Researcher: Which surface does this minibinder cover on its target, a cobalamin-dependent protein from an unclassified Burkholderia?

The target sequence is MWLATKNRAELLSKRIGRKPRILIAKLGQDGHDRGAAVVASAGYDVVRMPLFQQPASVAAAAEAADVDLVGISSLSGAHLELVDAVLRELVARGSTIPVVLGGVVPERHAEQLRNRGVAATFGLGVPLVVDTLCSCVEKMYDGALASAPI

The starting binder is MEFTPEELAAFEQVYALLREMIREGATPEEFRRELAQNPEFTLTYRQGLRVVNRIARFELVERLGRKPTNREVQEEAWRILKEREEEARRAA

Here is the predicted structure of the unmutated complex.
Amino acid sequence: MWLATKNRAELLSKRIGRKPRILIAKLGQDGHDRGAAVVASAGYDVVRMPLFQQPASVAAAAEAADVDLVGISSLSGAHLELVDAVLRELVARGSTIPVVLGGVVPERHAEQLRNRGVAATFGLGVPLVVDTLCSCVEKMYDGALASAPI
Amino acid sequence: MEFTPEELAAFEQVYALLREMIREGATPEEFRRELAQNPEFTLTYRQGLRVVNRIARFELVERLGRKPTNREVQEEAWRILKEREEEARRAA
């Protein structure tokens, strides 16, 4: 999985002319950074934000750094409203980059977040986090979708 | 490759709002803010905007030979939507 994920990032980097880039935001108190280190080792650029960021600040940083995905880490119970606000702030900027949520998220909240437009939610499984992140980013550059009639 | 029926329906709602706002003289920023502020349609509008952004990104990669910035995608998406409205007027 690790080596296959690194090869995928290298292939994508060649297609887009730079490393794929992920913003990691912590909207509550969350000191765990294992996911960020794993993603960086897989060949992604990682932009990290300080703790306790406001949703508008997350969206602004994502735009300024031209990231391909926003990863939100939350151990607090307020993540539904905060994630929804991040999604709204992104739409206000015309951005549809994927947003994923990690941390300790009950399944009922995970389902609600997916129904609100979160691309993926993660539990405590680290290897699944990396593979899913790669797939979310790669989907943005899937040329087959661009051939659909409008 | 195909978009799902849900994605296509979402795109049609984004396009319908665009037509309405163009007639009122709205800017791209006002249009995007309207998309973001309607809680009943936020997911639908995001999905519809995703459709046009994916098309814009594909066309820009082909034209530029590099990753477009998110801003470049957003500007091209606006051009595509405006172009569709112009074509619809010529066909009427």

Modeller: It covers the target helix bearing L87, R88 and V91, the following loop around G94 and T96, and patches near D66 and Y141. The binder's third helix supplies many of the contacts. All structures and binding effects here are model predictions, and experiments might show otherwise.

Researcher: What does T42L do, in that third helix?

Modeller: It is predicted to improve binding. The threonine only grazes target R88, whereas leucine rests against R88 and V91, plausibly covering more nonpolar surface. The pose also shifts, which may contribute. This variant becomes the running best.

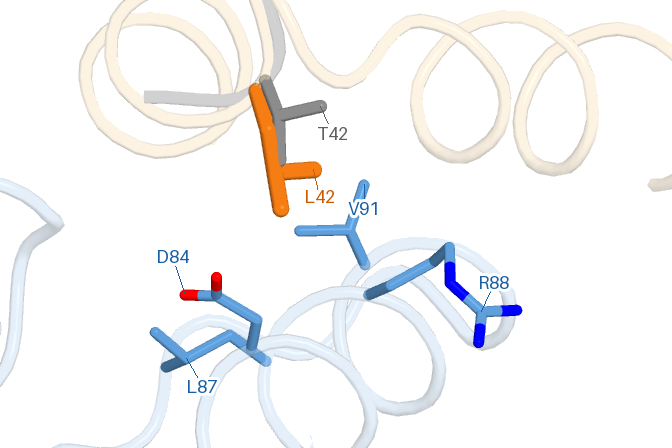
T42L beside target L87, R88 and V91, with the old side chain gray, the new one orange and target residues blue. Dashes in these pictures mark polar contacts in a single prediction; the text counts only contacts that most of the models share.

Researcher: And Q74D, in the binder's fourth helix?

Modeller: Predicted affinity is far lower. Both side chains lie against target G94, but the pose moves. A negative charge may be unwelcome beside that loop's backbone carbonyls, so Q74 stays.

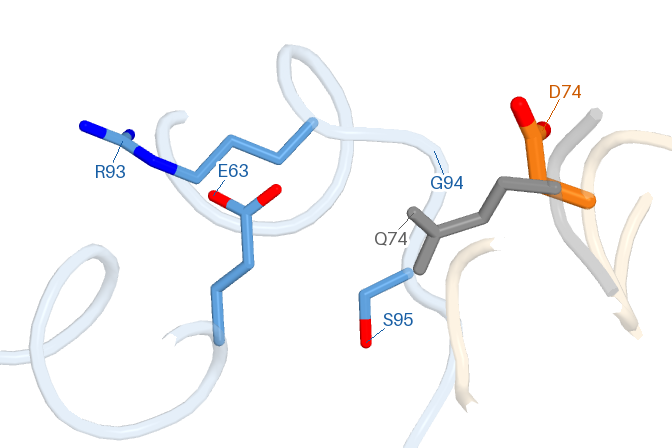
Q74D with target E63, R93 and G94.

Researcher: How do L43V, L49A and E62F fare together?

Modeller: They rank far lower. The binder's third helix gives up light contacts with target N115 to G117 at position 43, V91 and G94 at 49, and S147 at 62. Those small losses do not clearly explain so large a drop.

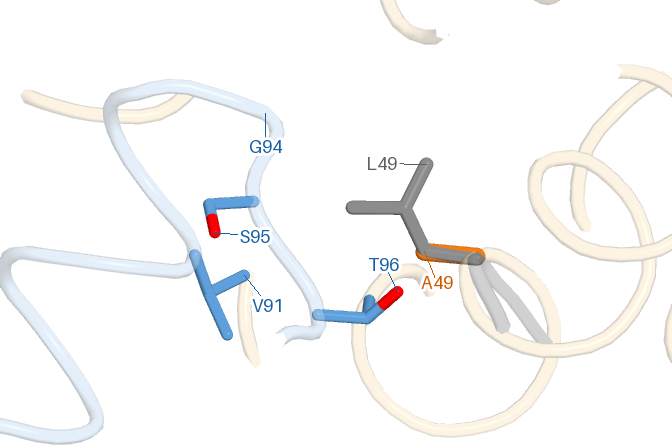
L49A with target V91, G94 and T96.

Researcher: What about R46F, also in the third helix?

Modeller: It is predicted to be very damaging. Arginine lies along target L87 and V91 and hydrogen-bonds to the I97 backbone. Phenylalanine reaches V91, T96 and G117 but cannot donate that bond, which probably matters more than added nonpolar bulk.

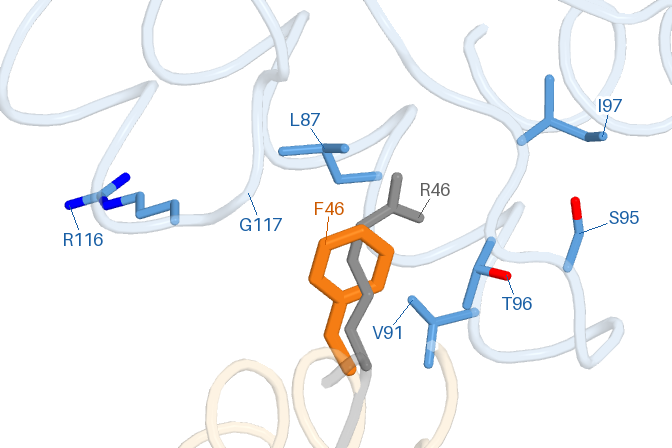
R46F among target L87, V91, T96 and I97.

Researcher: Suppose the binder takes L43G and R50D.

Modeller: That variant is predicted to bind better and becomes the running best. G43 only brushes target N115 and R116, while D50 keeps the arginine's contact with target T96 and adds a hydrogen bond to it. The pose shifts, and binder E7 forms a salt bridge with target K139. This comparison cannot divide the credit.

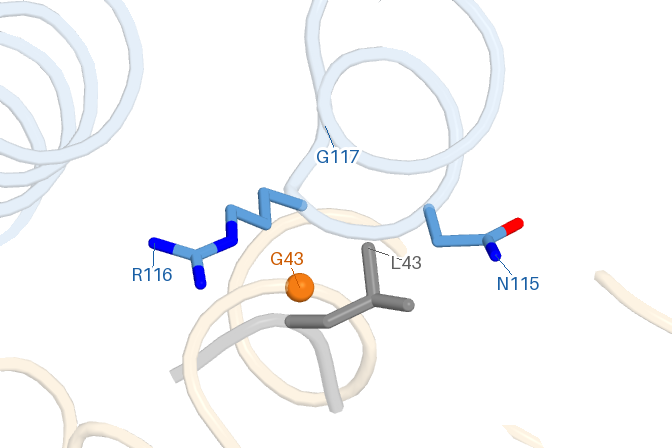
L43G near target N115, R116 and G117.

Researcher: What happens with L42H and R54E?

Modeller: Predicted affinity falls sharply. In a shifted pose, position 42 trades target L87, R88 and V91 for R116. Position 54 loses its hold on target K139 and M140, including a hydrogen bond to the K139 backbone carbonyl that glutamate cannot donate. Either substitution could be responsible.

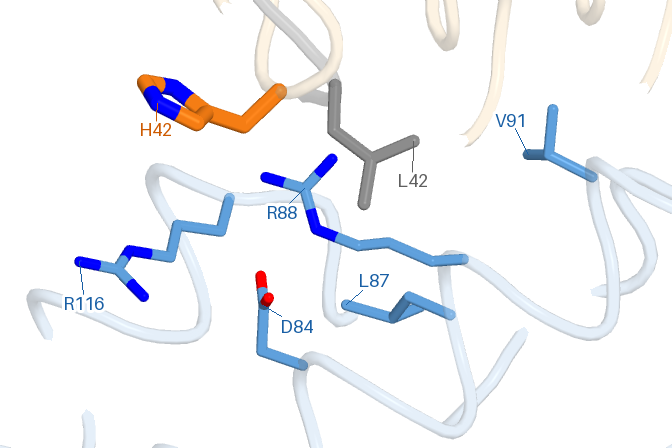
L42H with target L87, R88, V91 and R116.

Researcher: And K67Y, in the loop after the binder's third helix?

Modeller: It is predicted to be tolerated, ranking about level. Lysine forms a salt bridge with target D66 but sits near the positive R18. Tyrosine gives up both and contacts R15, I16 and Y141, so gains and losses may cancel. The running best keeps lysine.

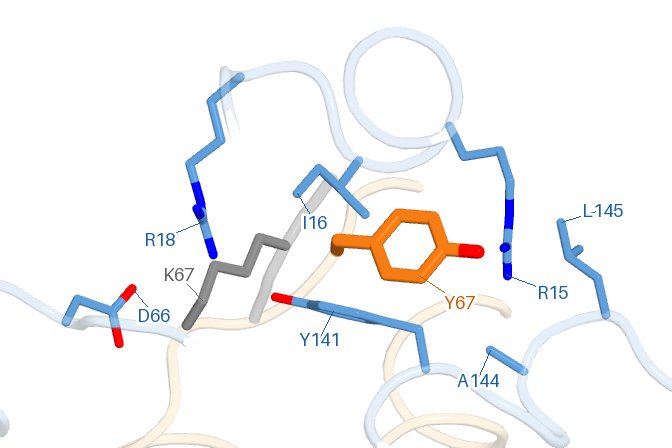
K67Y with target R15, I16, R18, D66 and Y141.

Researcher: How about G48A, L49Q and F58Y in the third helix?

Modeller: Together they are predicted to impair binding. Position 48 has no lasting target contact either way, and Y58 adds target A144 to G143. Q49 keeps target T96 but loses G94. Leucine may suit that loop better, though nothing isolates it.

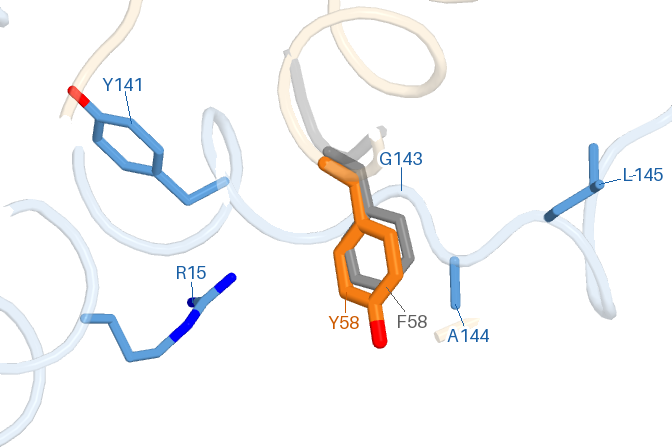
F58Y beside target G143 and A144.

Researcher: What comes of M1Y, I55N and E62D?

Modeller: The variant ranks lower. The binder's first residue still meets target D142, position 55 still meets I150, and position 62 loses only a glancing contact with R15. The contacts offer little explanation.

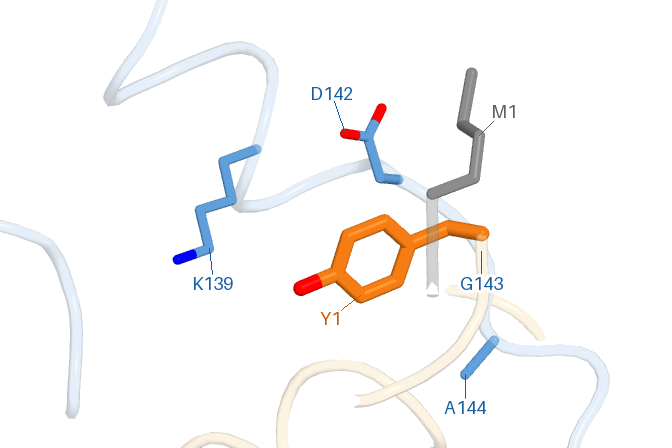
M1Y near target K139 and D142.

Researcher: And F3L with R54M and R57Q?

Modeller: They rank far lower, and the binder has no reliably predicted placement. F3 has no stable target contact to lose, but the arginines in the running best hydrogen-bond to the backbone of target K139 and M140. Removing both plausibly releases an anchor.

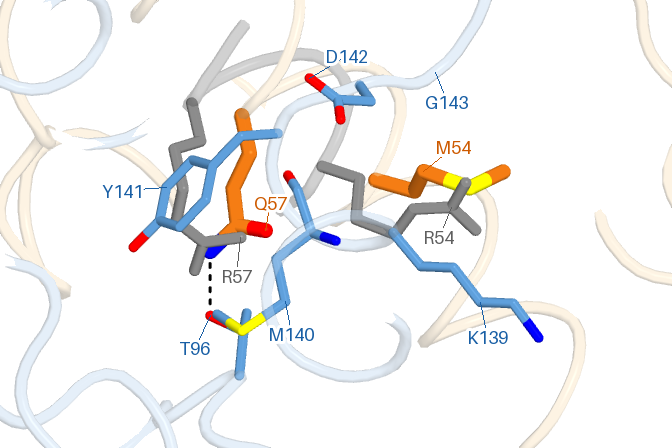
R54M and R57Q with target K139, M140 and Y141.

Researcher: What do Q37S, K67R and Q74A do?

Modeller: The combination is predicted to be advantageous and becomes the running best. Position 37, in the second helix, stays off the target. R67 retains the salt bridge with target D66, and A74 still touches G94 despite losing the hydrogen bond to the R93 backbone. Binder F58 gains target A144, but the source of the benefit is unclear.

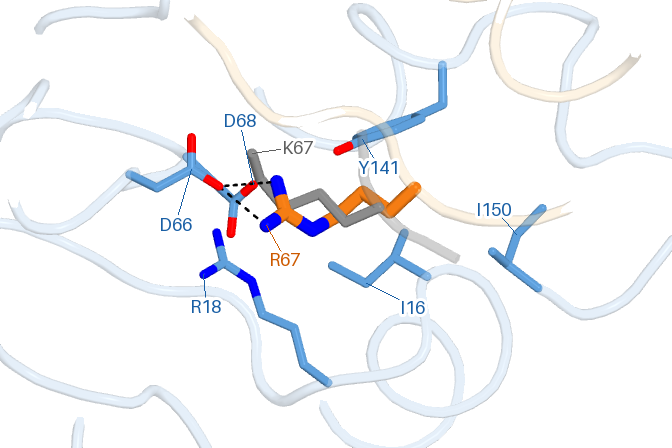
K67R with target R18, D66 and Y141.

Researcher: What if L42R and A74P are added?

Modeller: Predicted affinity is essentially unchanged, and neither is kept. R42 leaves target L87 for R116, close to the positive charges of R88 and R116, while P74 still meets G94. Binder N70 and R71 make new contacts, which may compensate.

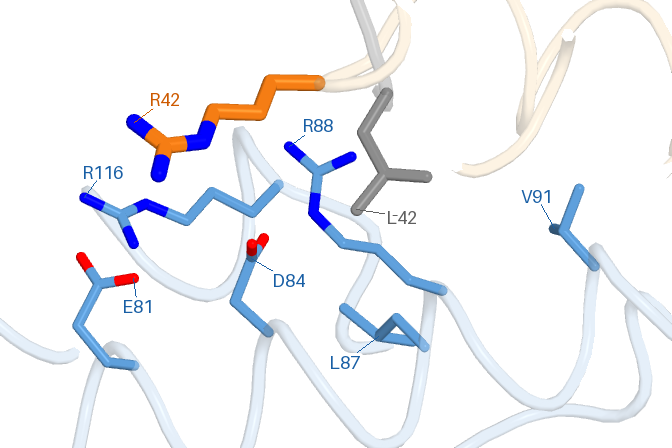
L42R with target L87, R88 and R116.

Researcher: How does the reversal D50R fare?

Modeller: It is predicted to bind worse. Arginine still touches target T96 but without the hydrogen bond. Binder R46 also loses its bond to the T96 backbone, and E7 its salt bridge with target K139. This single change supports aspartate, perhaps because it helps organize the neighbouring polar contacts.

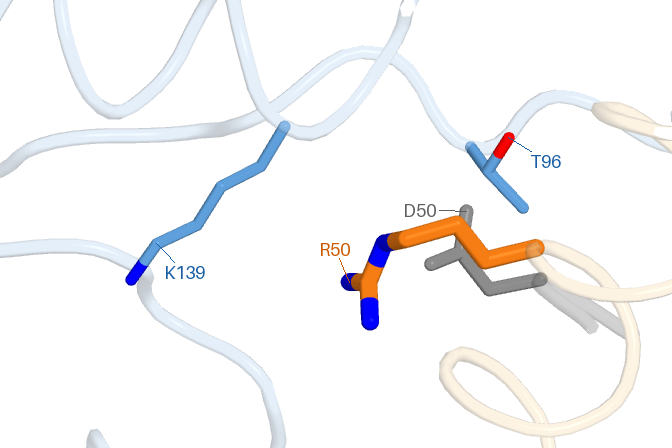
D50R with target T96 and K139.

Researcher: And the reversal L42T?

Modeller: It ranks about the same, so leucine stays. Threonine loses target L87 and R88 and merely skims R116, while binder R33 gains a salt bridge with target E89. Leucine's earlier advantage apparently depends on the rest of the design.

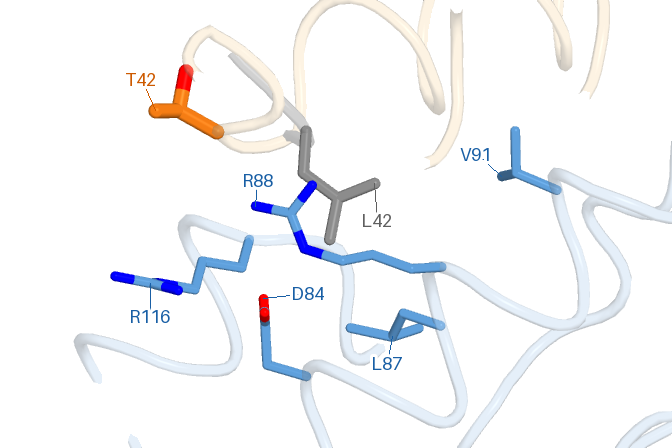
L42T with target L87, R88 and R116.

Researcher: What about A36D, R57K and R67Q?

Modeller: These are predicted to impair binding severely. D36, in the second helix, forms a salt bridge with target R88 but loses alanine's fit against V91 and A92. K57 preserves the contacts with target M140 and Y141, and Q67 loses the D66 salt bridge. Since tyrosine at 67 is tolerated without that bridge, I suspect the charge at 36, though it is not isolated.

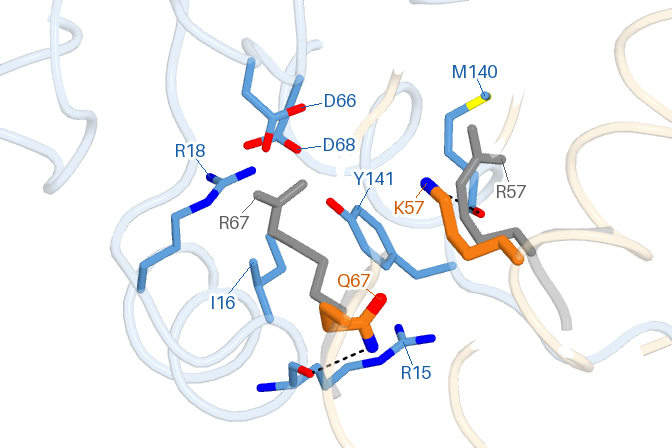
R57K and R67Q with target D66, M140 and Y141.

Researcher: How do L42T, T69S and N70D turn out?

Modeller: Predicted binding is far worse. The pose shifts, and T42 and S69 have no steady hold on the target. N70, in the fourth helix, hydrogen-bonds to target D66 and the V67 backbone, whereas D70 turns to T96. L42T alone is tolerated, so repulsion between D70 and target D66 is a reasonable suspect, with T69S possibly contributing.

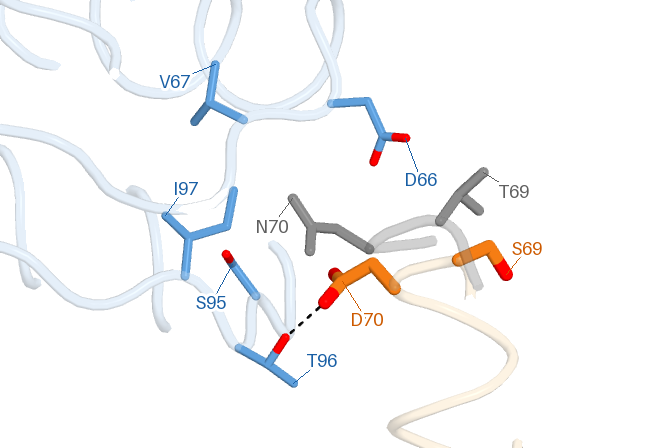
T69S and N70D with target D66, V67 and T96.

Researcher: Which design is best overall?

Modeller: The one carrying Q37S, T42L, L43G, R50D, K67R and Q74A. It ranks far higher than the start, with a confidently predicted interface.

Its sequence is MEFTPEELAAFEQVYALLREMIREGATPEEFRRELASNPEFLGTYRQGLDVVNRIARFELVERLGRRPTNREVAEEAWRILKEREEEARRAA

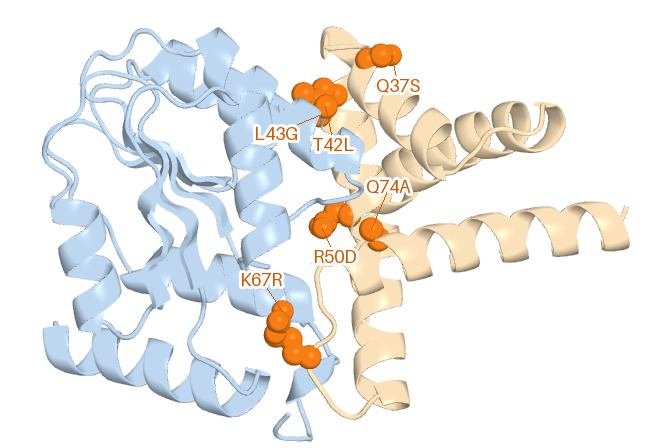
The final complex, with the target pale blue, the binder pale orange and side chains that differ from the start as orange spheres.

Researcher: So what does this target want from a binder?

Modeller: The predictions favor hydrogen bonds to its exposed backbone, supported by nonpolar contact. Binder R46 lies along target L87 and V91 and bonds to the backbone of T96, I97 and G117, while D50 and N53 bond to T96. Binder R54 and R57 reach the backbone of target K139 and M140, and N70 engages target D66.

Around these, the predictions favor a small nonpolar residue at binder position 36 against target V91 and A92, and leucine at 49 against G94 and T96, though both are only changed in combination. Positions 42 and 67 are more flexible. They disfavor phenylalanine at 46, arginine at 50 and aspartate at 74, and, less certainly, acidic residues at 36, 54 or 70 and the removal of both R54 and R57.